Editing a nanobody against a bacterial DUF4286 family protein

The target was a bacterial DUF4286 family protein: MSDLPEHMLIVTARVDPSVESEWNHWYDAVHLPEILDCPGFLDARRYVTAFDGQREYVTVYRLASPTALDGEIFNARRGWYQFAAHVTATVRAFTALKMETGS

The starting nanobody, numbered sequentially like the target, was: QVQLVESGGGLVQAGGSLRLSCAASGATSSIYIMTWFRQAPGKEREFVAAVFVSDGPTTYLPSVKGRFTISRDNAKNTVYLQMSSLKPEDTAVYYCGGIDAKSYGYRLRFKYWGQGTQVTVSS

Folding the sequences together gives this model.
Amino acid sequence: MSDLPEHMLIVTARVDPSVESEWNHWYDAVHLPEILDCPGFLDARRYVTAFDGQREYVTVYRLASPTALDGEIFNARRGWYQFAAHVTATVRAFTALKMETGS
Amino acid sequence: QVQLVESGGGLVQAGGSLRLSCAASGATSSIYIMTWFRQAPGKEREFVAAVFVSDGPTTYLPSVKGRFTISRDNAKNTVYLQMSSLKPEDTAVYYCGGIDAKSYGYRLRFKYWGQGTQVTVSS
């Protein structure tokens, strides 16, 4: 029941169906936990949508600040490893849009 | 609230085998994934193998796939790592870890760790 993140990293991915189950098990058992163990990564959640047998996955990571992405540990752990040829992904960081207040 | 205890490490010659055990006690119903990691001197901790506790899927570090087998005995709350065809580069302290997680797509974090067991593979 956390508030929506002030800073976040959004990862979108499509994966070849032939490795999808193995990729999801690896992502949940290895990749997500190892990224969450990096300095500045506070929590995460994975999402999926499905249309006619085609799936798109999204991971949202809550960041302490955008500088979390500059860390050596994160940059050593990022990537798709044995699945790289089977995954098409985008990775982007976002910061909450600030509303102007009349002060 | 969960204690993990590794055992089964030792000295073995290259090509040999060892079986590591990780016994879990306490409030073990919260564990979603049981994991083996290893850490050699001067290196970062490295994932080795994991098993999903309820339905049993496994995943392995590619360099150990085919040589190592992770398995579990839910009645004993114990996870095993059978290591075969051991090589000097497998020398490390092996740690058992537990991931306390909610439903799929929620906060999967390493929460519980054992003290480690030394595996030394001589050439």
């Amino acid at each position: 029941m956390s508030d929506l993140p002030e800073h976040m990293l959004i990862v979108t991915a499509r994966v070849d169906p032939s490795v999808e189950s193995e990729w999801n098990h690896w992502y949940d058992a290895v990749h997500l936990p190892e990224i969450l163990d990096c300095p500045g990564f506070l929590d995460a959640r994975r999402y999926v949508t499905a249309f006619d047998g085609q799936r798109e996955y999204v991971t949202v990571y809550r960041l302490a600040s955008p500088t979390a992405l500059d860390g050596e540990i994160f940059n050593a752990r990022r990537g798709w490893y044995q699945f790289a040829a089977h995954v098409t992904a985008t990775v982007r960081a976002f910061t909450a849009l600030k509303m102007e207040t009349g002060s | 609230q969960v204690q993990l205890v590794e055992s089964g490490g030792g000295l073995v010659q290259a090509g040999g085998s060892l079986r590591l055990s990780c016994a879990a006690s306490g409030a073990t119903s919260s564990i979603y994934i049981m994991t083996w990691f290893r850490q050699a001197p001067g290196k970062e901790r490295e994932f080795v193998a994991a098993v999903f506790v309820s339905d049993g899927p496994t995943t392995y570090l590619p360099s150990v796939k085919g040589r190592f087998t992770i398995s579990r005995d839910n009645a004993k709350n114990t996870v095993y790592l059978q290591m075969s065809s051991l090589k000097p580069e497998d020398t490390a302290v092996y740690y058992c870890g537990g991931i306390d997680a909610k439903s799929y797509g929620y906060r999967l974090r390493f929460k519980y760790w054992g003290q480690g067991t030394q595996v030394t593979v001589s050439s």

Every structure and binding effect described here is a computational prediction rather than a measurement.

In trial 1, the S29F variant's predicted affinity sank below that of the starting design, which remained the parent. The binder's S29, in CDR1, had no steady contact with the target, and with phenylalanine there the complex could not be modelled reliably. The contacts did not explain the loss.

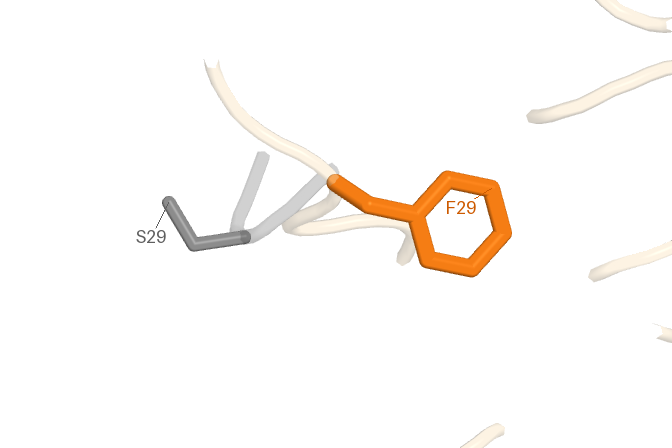
S29F laid onto the parent's pose, with the old side chain gray and the new one orange; target residues, otherwise blue, are too distant to be drawn. Each close-up shows one of several predicted models, with close polar atoms joined by dashes; the discussion ignores those that don't recur across predictions.

Trial 2 changed CDR3 by L108P, with no net effect on predicted binding. Leucine had rested against the target's D28 and L32, whereas proline lay against L32 and L36, and the binder's T59 picked up the target's W26. One set of contacts seemed to have been traded for a comparable one, and the parent stayed.

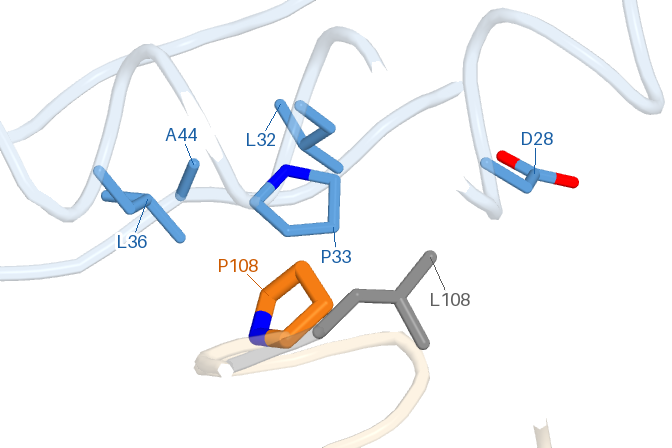
L108P with target residues D28, L32, P33, L36 and A44.

Swapping in P57G/R107K/L108P in trial 3 left the nanobody a stronger predicted binder, and it became the parent. In CDR2, P57 had leaned on the target's H25, which glycine only grazed. In CDR3, K107 kept arginine's salt bridge to the target's D43 and added a backbone hydrogen bond with A44, while P108 covered the target's nonpolar L32, P33 and L36. Elsewhere, the binder's D55 and Y104 gained hydrogen bonds to the target's H25 and D28, respectively, and its T59 met the target's W26. A flexible glycine may have let CDR2 settle differently, but no single edit could be credited.

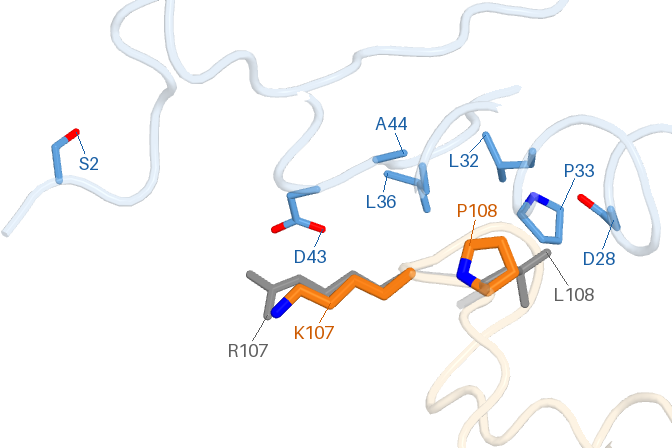
R107K and L108P with target residues including L32, P33, L36, D43 and A44.

Trial 4 was the reversal K107R, which neither raised nor lowered predicted affinity appreciably. Arginine gave up lysine's links to the target's D43 and A44 and hydrogen-bonded to the backbone of L42, while the binder's Y106 took over the backbone bond with A44. Either positive side chain apparently suited this spot, and the parent kept lysine.

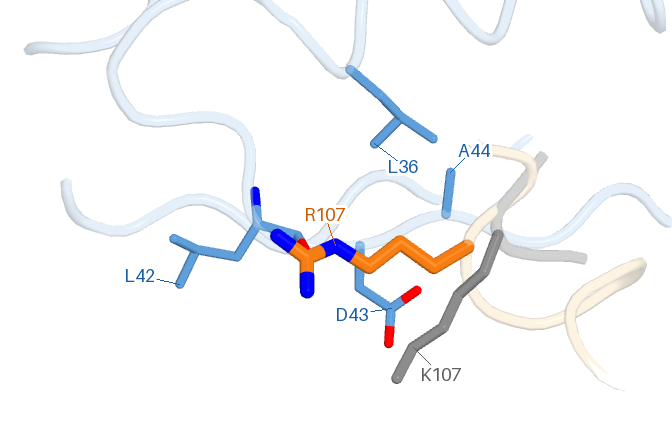
K107R with target residues L36, L42, D43 and A44.

Trial 5 set F52Y against the parent: far weaker, by prediction. The binder's F52, in CDR2, had nestled against H25, D28 and A29 on a helical stretch of the target, and the tyrosine variant had no dependable modelled placement. Tyrosine adds only a hydroxyl, which suggested a site with little tolerance for extra size or polarity. F52 stayed.

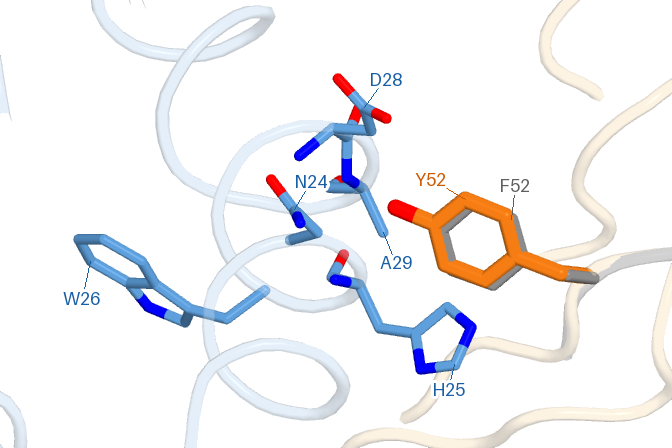
F52Y laid onto the parent's pose, with target residues N24, H25, W26, D28 and A29.

In trial 6, the Y106T variant's predicted affinity rose above the parent's. The CDR3 tyrosine had lain against the target's R45, whereas threonine merely brushed L36 and D43. Next door, the binder's K107 gained a hydrogen bond to the backbone of the target's C38. Removing the ring may have helped the loop seat itself, since threonine contributed little contact of its own. The edit was carried forward.

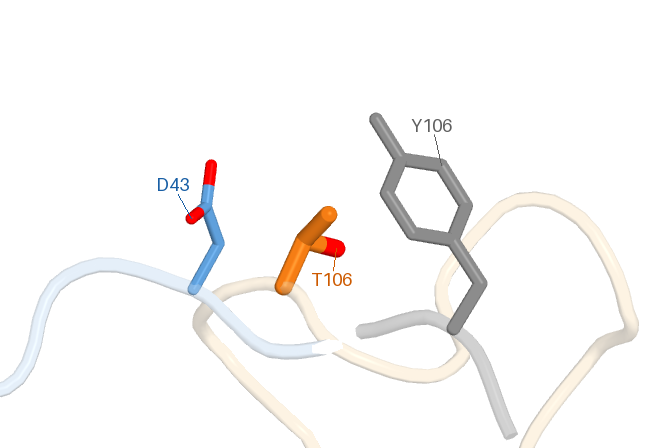
Y106T with target residue D43, the old binder laid onto the new pose.

Trial 7 changed the same position by T106I, and predicted binding was essentially unaffected. Like threonine, isoleucine only skimmed the target's L36 and D43, so the threonine hydroxyl was probably unimportant. The parent retained T106.

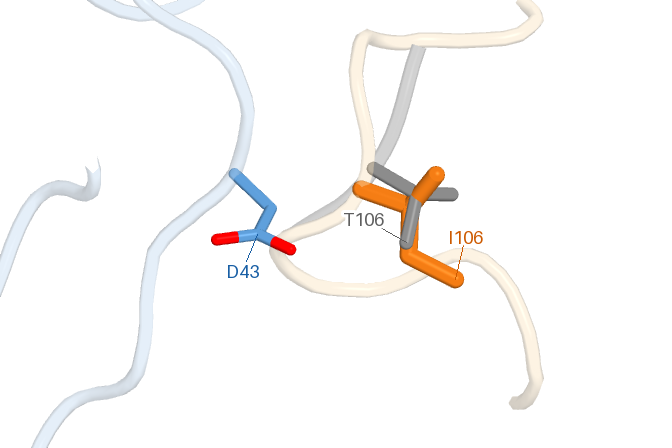
T106I with target residue D43.

Swapping in R109I in trial 8 made the nanobody a stronger binder in the predictions. This CDR3 arginine had touched the target's P33 and hydrogen-bonded to its backbone. Isoleucine lost that bond but lay across both P33 and L36, plausibly a better match for their hydrocarbon surface. The binder's K107 also came against the target's L36 while losing its bond to C38, and the binder's Y104 moved its hydrogen bond to the backbone of the target's D28. This variant became the parent.

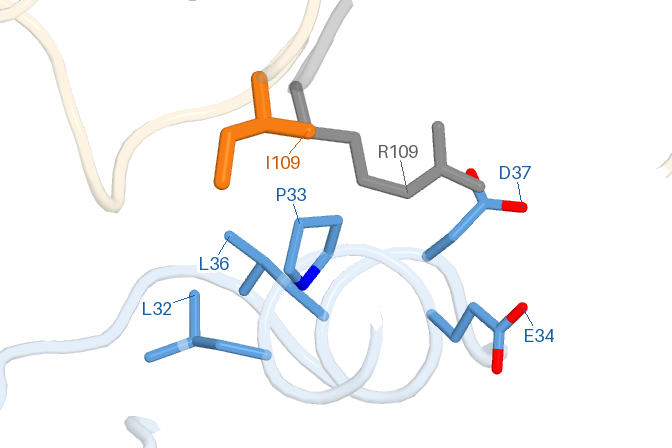
R109I with target residues L32, P33, E34, L36 and D37.

Trial 9 was D55G, which lowered predicted affinity sharply relative to the parent. The CDR2 aspartate had hydrogen-bonded to the target's H25, and with glycine no convincing bound arrangement emerged. Glycine has no side chain to accept that bond and also loosens a loop, and either effect could have mattered. D55 was kept.

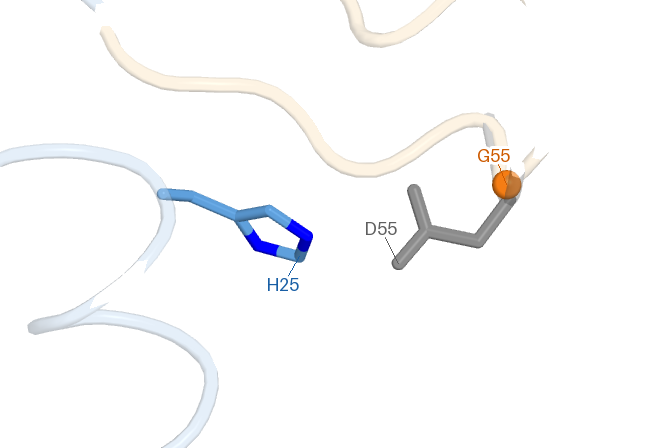
D55G laid onto the parent's pose, with target residue H25.

Trial 10 compared F52H/T58Y/Y104I with the parent: much weaker in predicted binding. The binder's H52 touched the target's H25 and bonded to its backbone, but lost phenylalanine's contact with D28 and A29. Position 58, also in CDR2, hardly reached H25 before or after. In CDR3, I104 still met the target's D28 but lacked tyrosine's hydrogen bond and its contact with L32. Thinner coverage of the helical surface was a likely cause, though the edits could not be judged separately. None was kept.

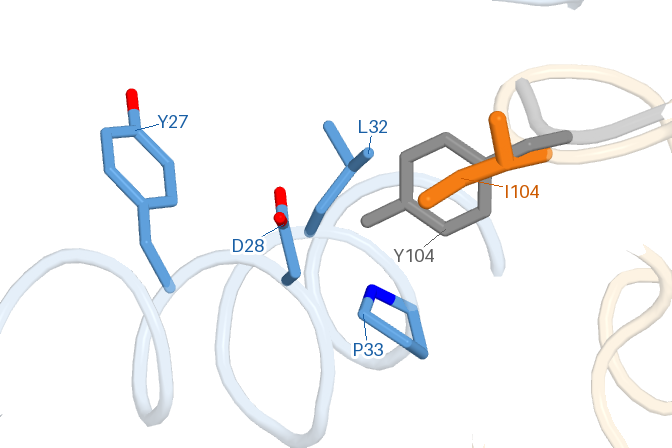
Y104I with target residues Y27, D28, L32 and P33.

In trial 11, the D55E variant's predicted affinity stayed level with the parent's. Glutamate preserved the hydrogen bond to the target's H25 and also rested against that residue. Together with D55G, this suggested that having a partner for the histidine mattered more than the side chain's exact length. The parent was unchanged.

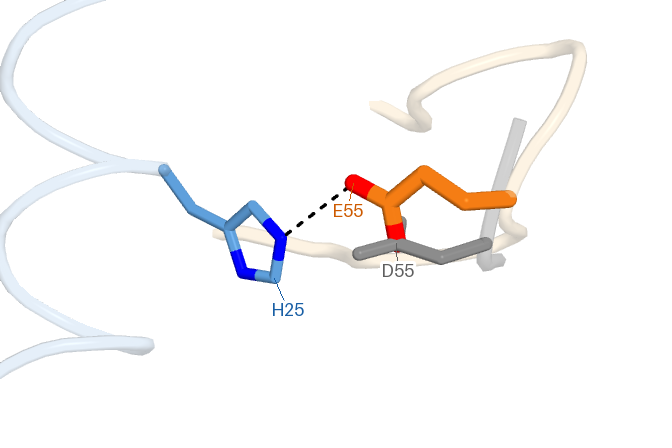
D55E with target residue H25.

Trial 12 changed CDR3 by G105H, and predicted binding was impaired. Histidine kept glycine's backbone hydrogen bond with the target's A44 and added contact with the target's R45, while the binder's Y104 gained a hydrogen bond to the target's D28. These gains did not explain the decline. Perhaps the loop needed a backbone shape that glycine adopts more easily. G105 stayed.

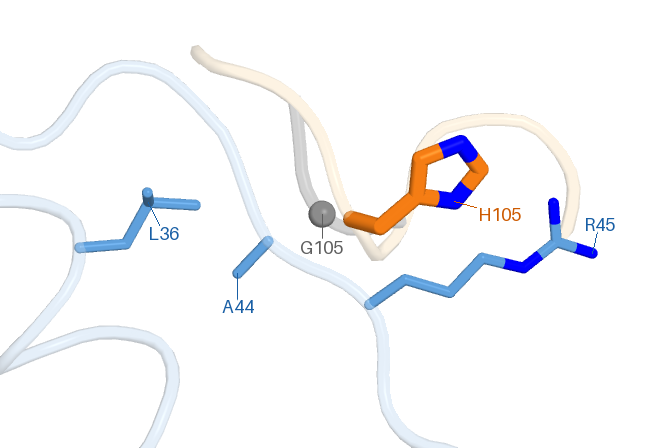
G105H with target residues L36, A44 and R45.

Swapping in Y32F/I33F/I109T in trial 13 left a far weaker predicted binder, with no trustworthy model of the complex. In the parent's CDR1, Y32 had hydrogen-bonded to the target's D28, and I33 had fitted against D28 and A29. The edits removed the bonding hydroxyl, enlarged its neighbor, and put a smaller, polar residue where I109 had covered the target's P33 and L36. Any of these might have hurt, and all were dropped.

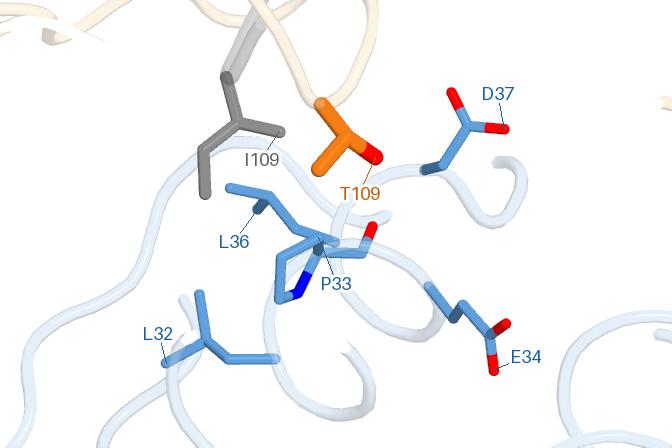
I109T laid onto the parent's pose, with target residues L32, P33, E34, L36 and D37.

Trial 14 was I109L, and predicted affinity was about the same as the parent's. Leucine covered the target's P33 and L36 as isoleucine had, so either branched hydrocarbon seemed to serve. The salt bridge between the binder's framework K65 and the target's E22 disappeared without evident cost. The parent kept I109.

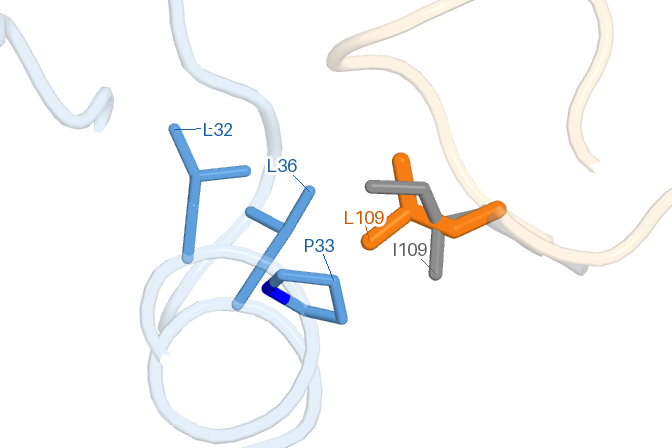
I109L with target residues L32, P33 and L36.

Trial 15 put I33K/Y104N/I109L against the parent: far weaker as computed, and it was not adopted. The variant could not be placed on the target with any certainty. Because I109L alone had been tolerated, suspicion fell on the other edits. Lysine brought a charge to where I33 had fitted against the target's D28 and A29, and asparagine was probably too short to span the target's D28 and L32 as Y104 had. Their separate effects remained unknown.

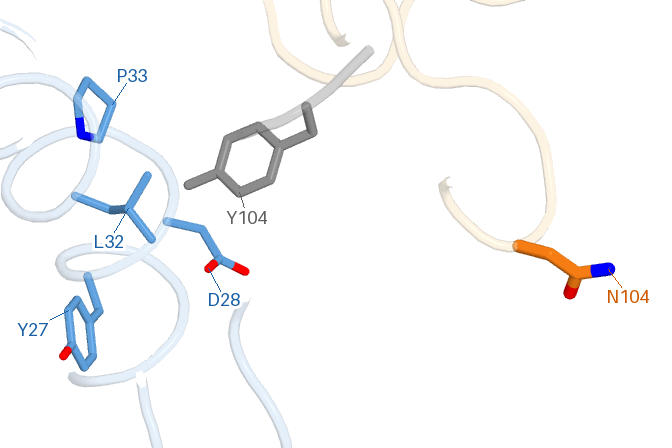
Y104N laid onto the parent's pose, with target residues Y27, D28, L32 and P33.

In trial 16, F52Y was made again, now on the newer parent, and the variant's predicted affinity sank far below that parent's. This time a bound arrangement could be modelled. Tyrosine hydrogen-bonded to the backbone of the target's H25 and A29 and still lay against H25 and D28, but it lost phenylalanine's close fit against A29. As in trial 5, the site appeared to prefer a plain nonpolar ring, even when a polar one found bonding partners. The parent kept F52.

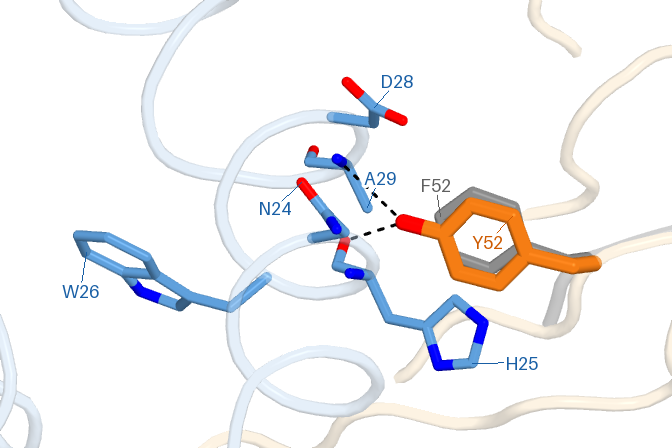
F52Y with target residues N24, H25, W26, D28 and A29.

The best design overall came from trial 8 and carried P57G/Y106T/R107K/L108P/R109I. It was predicted to bind far better than the start, with a confidently modelled interface.

Its sequence was: QVQLVESGGGLVQAGGSLRLSCAASGATSSIYIMTWFRQAPGKEREFVAAVFVSDGGTTYLPSVKGRFTISRDNAKNTVYLQMSSLKPEDTAVYYCGGIDAKSYGTKPIFKYWGQGTQVTVSS

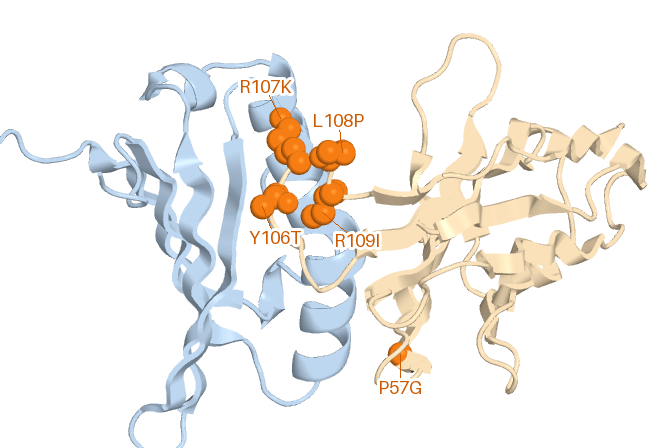
The whole final complex, with the target pale blue, the binder pale orange and the side chains that differ from the start as orange spheres.

The predictions favored a binder that closely covered the target's helical surface from H25 to L36. Around the target's H25, D28 and A29, that meant phenylalanine at binder position 52 and a hydrogen-bonding aspartate or glutamate at 55. The binder's Y32 and Y104 offered both rings and hydrogen bonds to the target's D28, with nonpolar I33 alongside, although these positions were only edited in combinations. The binder's F47 and T59, never edited, extended the coverage to the target's V30 and W26.

Over the target's P33 and L36, the predictions favored isoleucine or leucine at binder position 109 over arginine. Nearby, CDR3 held the target's backbone, with G105 bonding to A44 and K107 to L36 and F41. Arginine did about as well at 107 when tried, and threonine or isoleucine suited 106 better than tyrosine. G57 and P108 belonged to a favorable combination, without individual credit.

The edits to avoid, by these predictions, were tyrosine at binder position 52, glycine at 55, histidine at 105 and phenylalanine at 29, along with the combinations that replaced Y32, I33 or Y104 around the target's D28.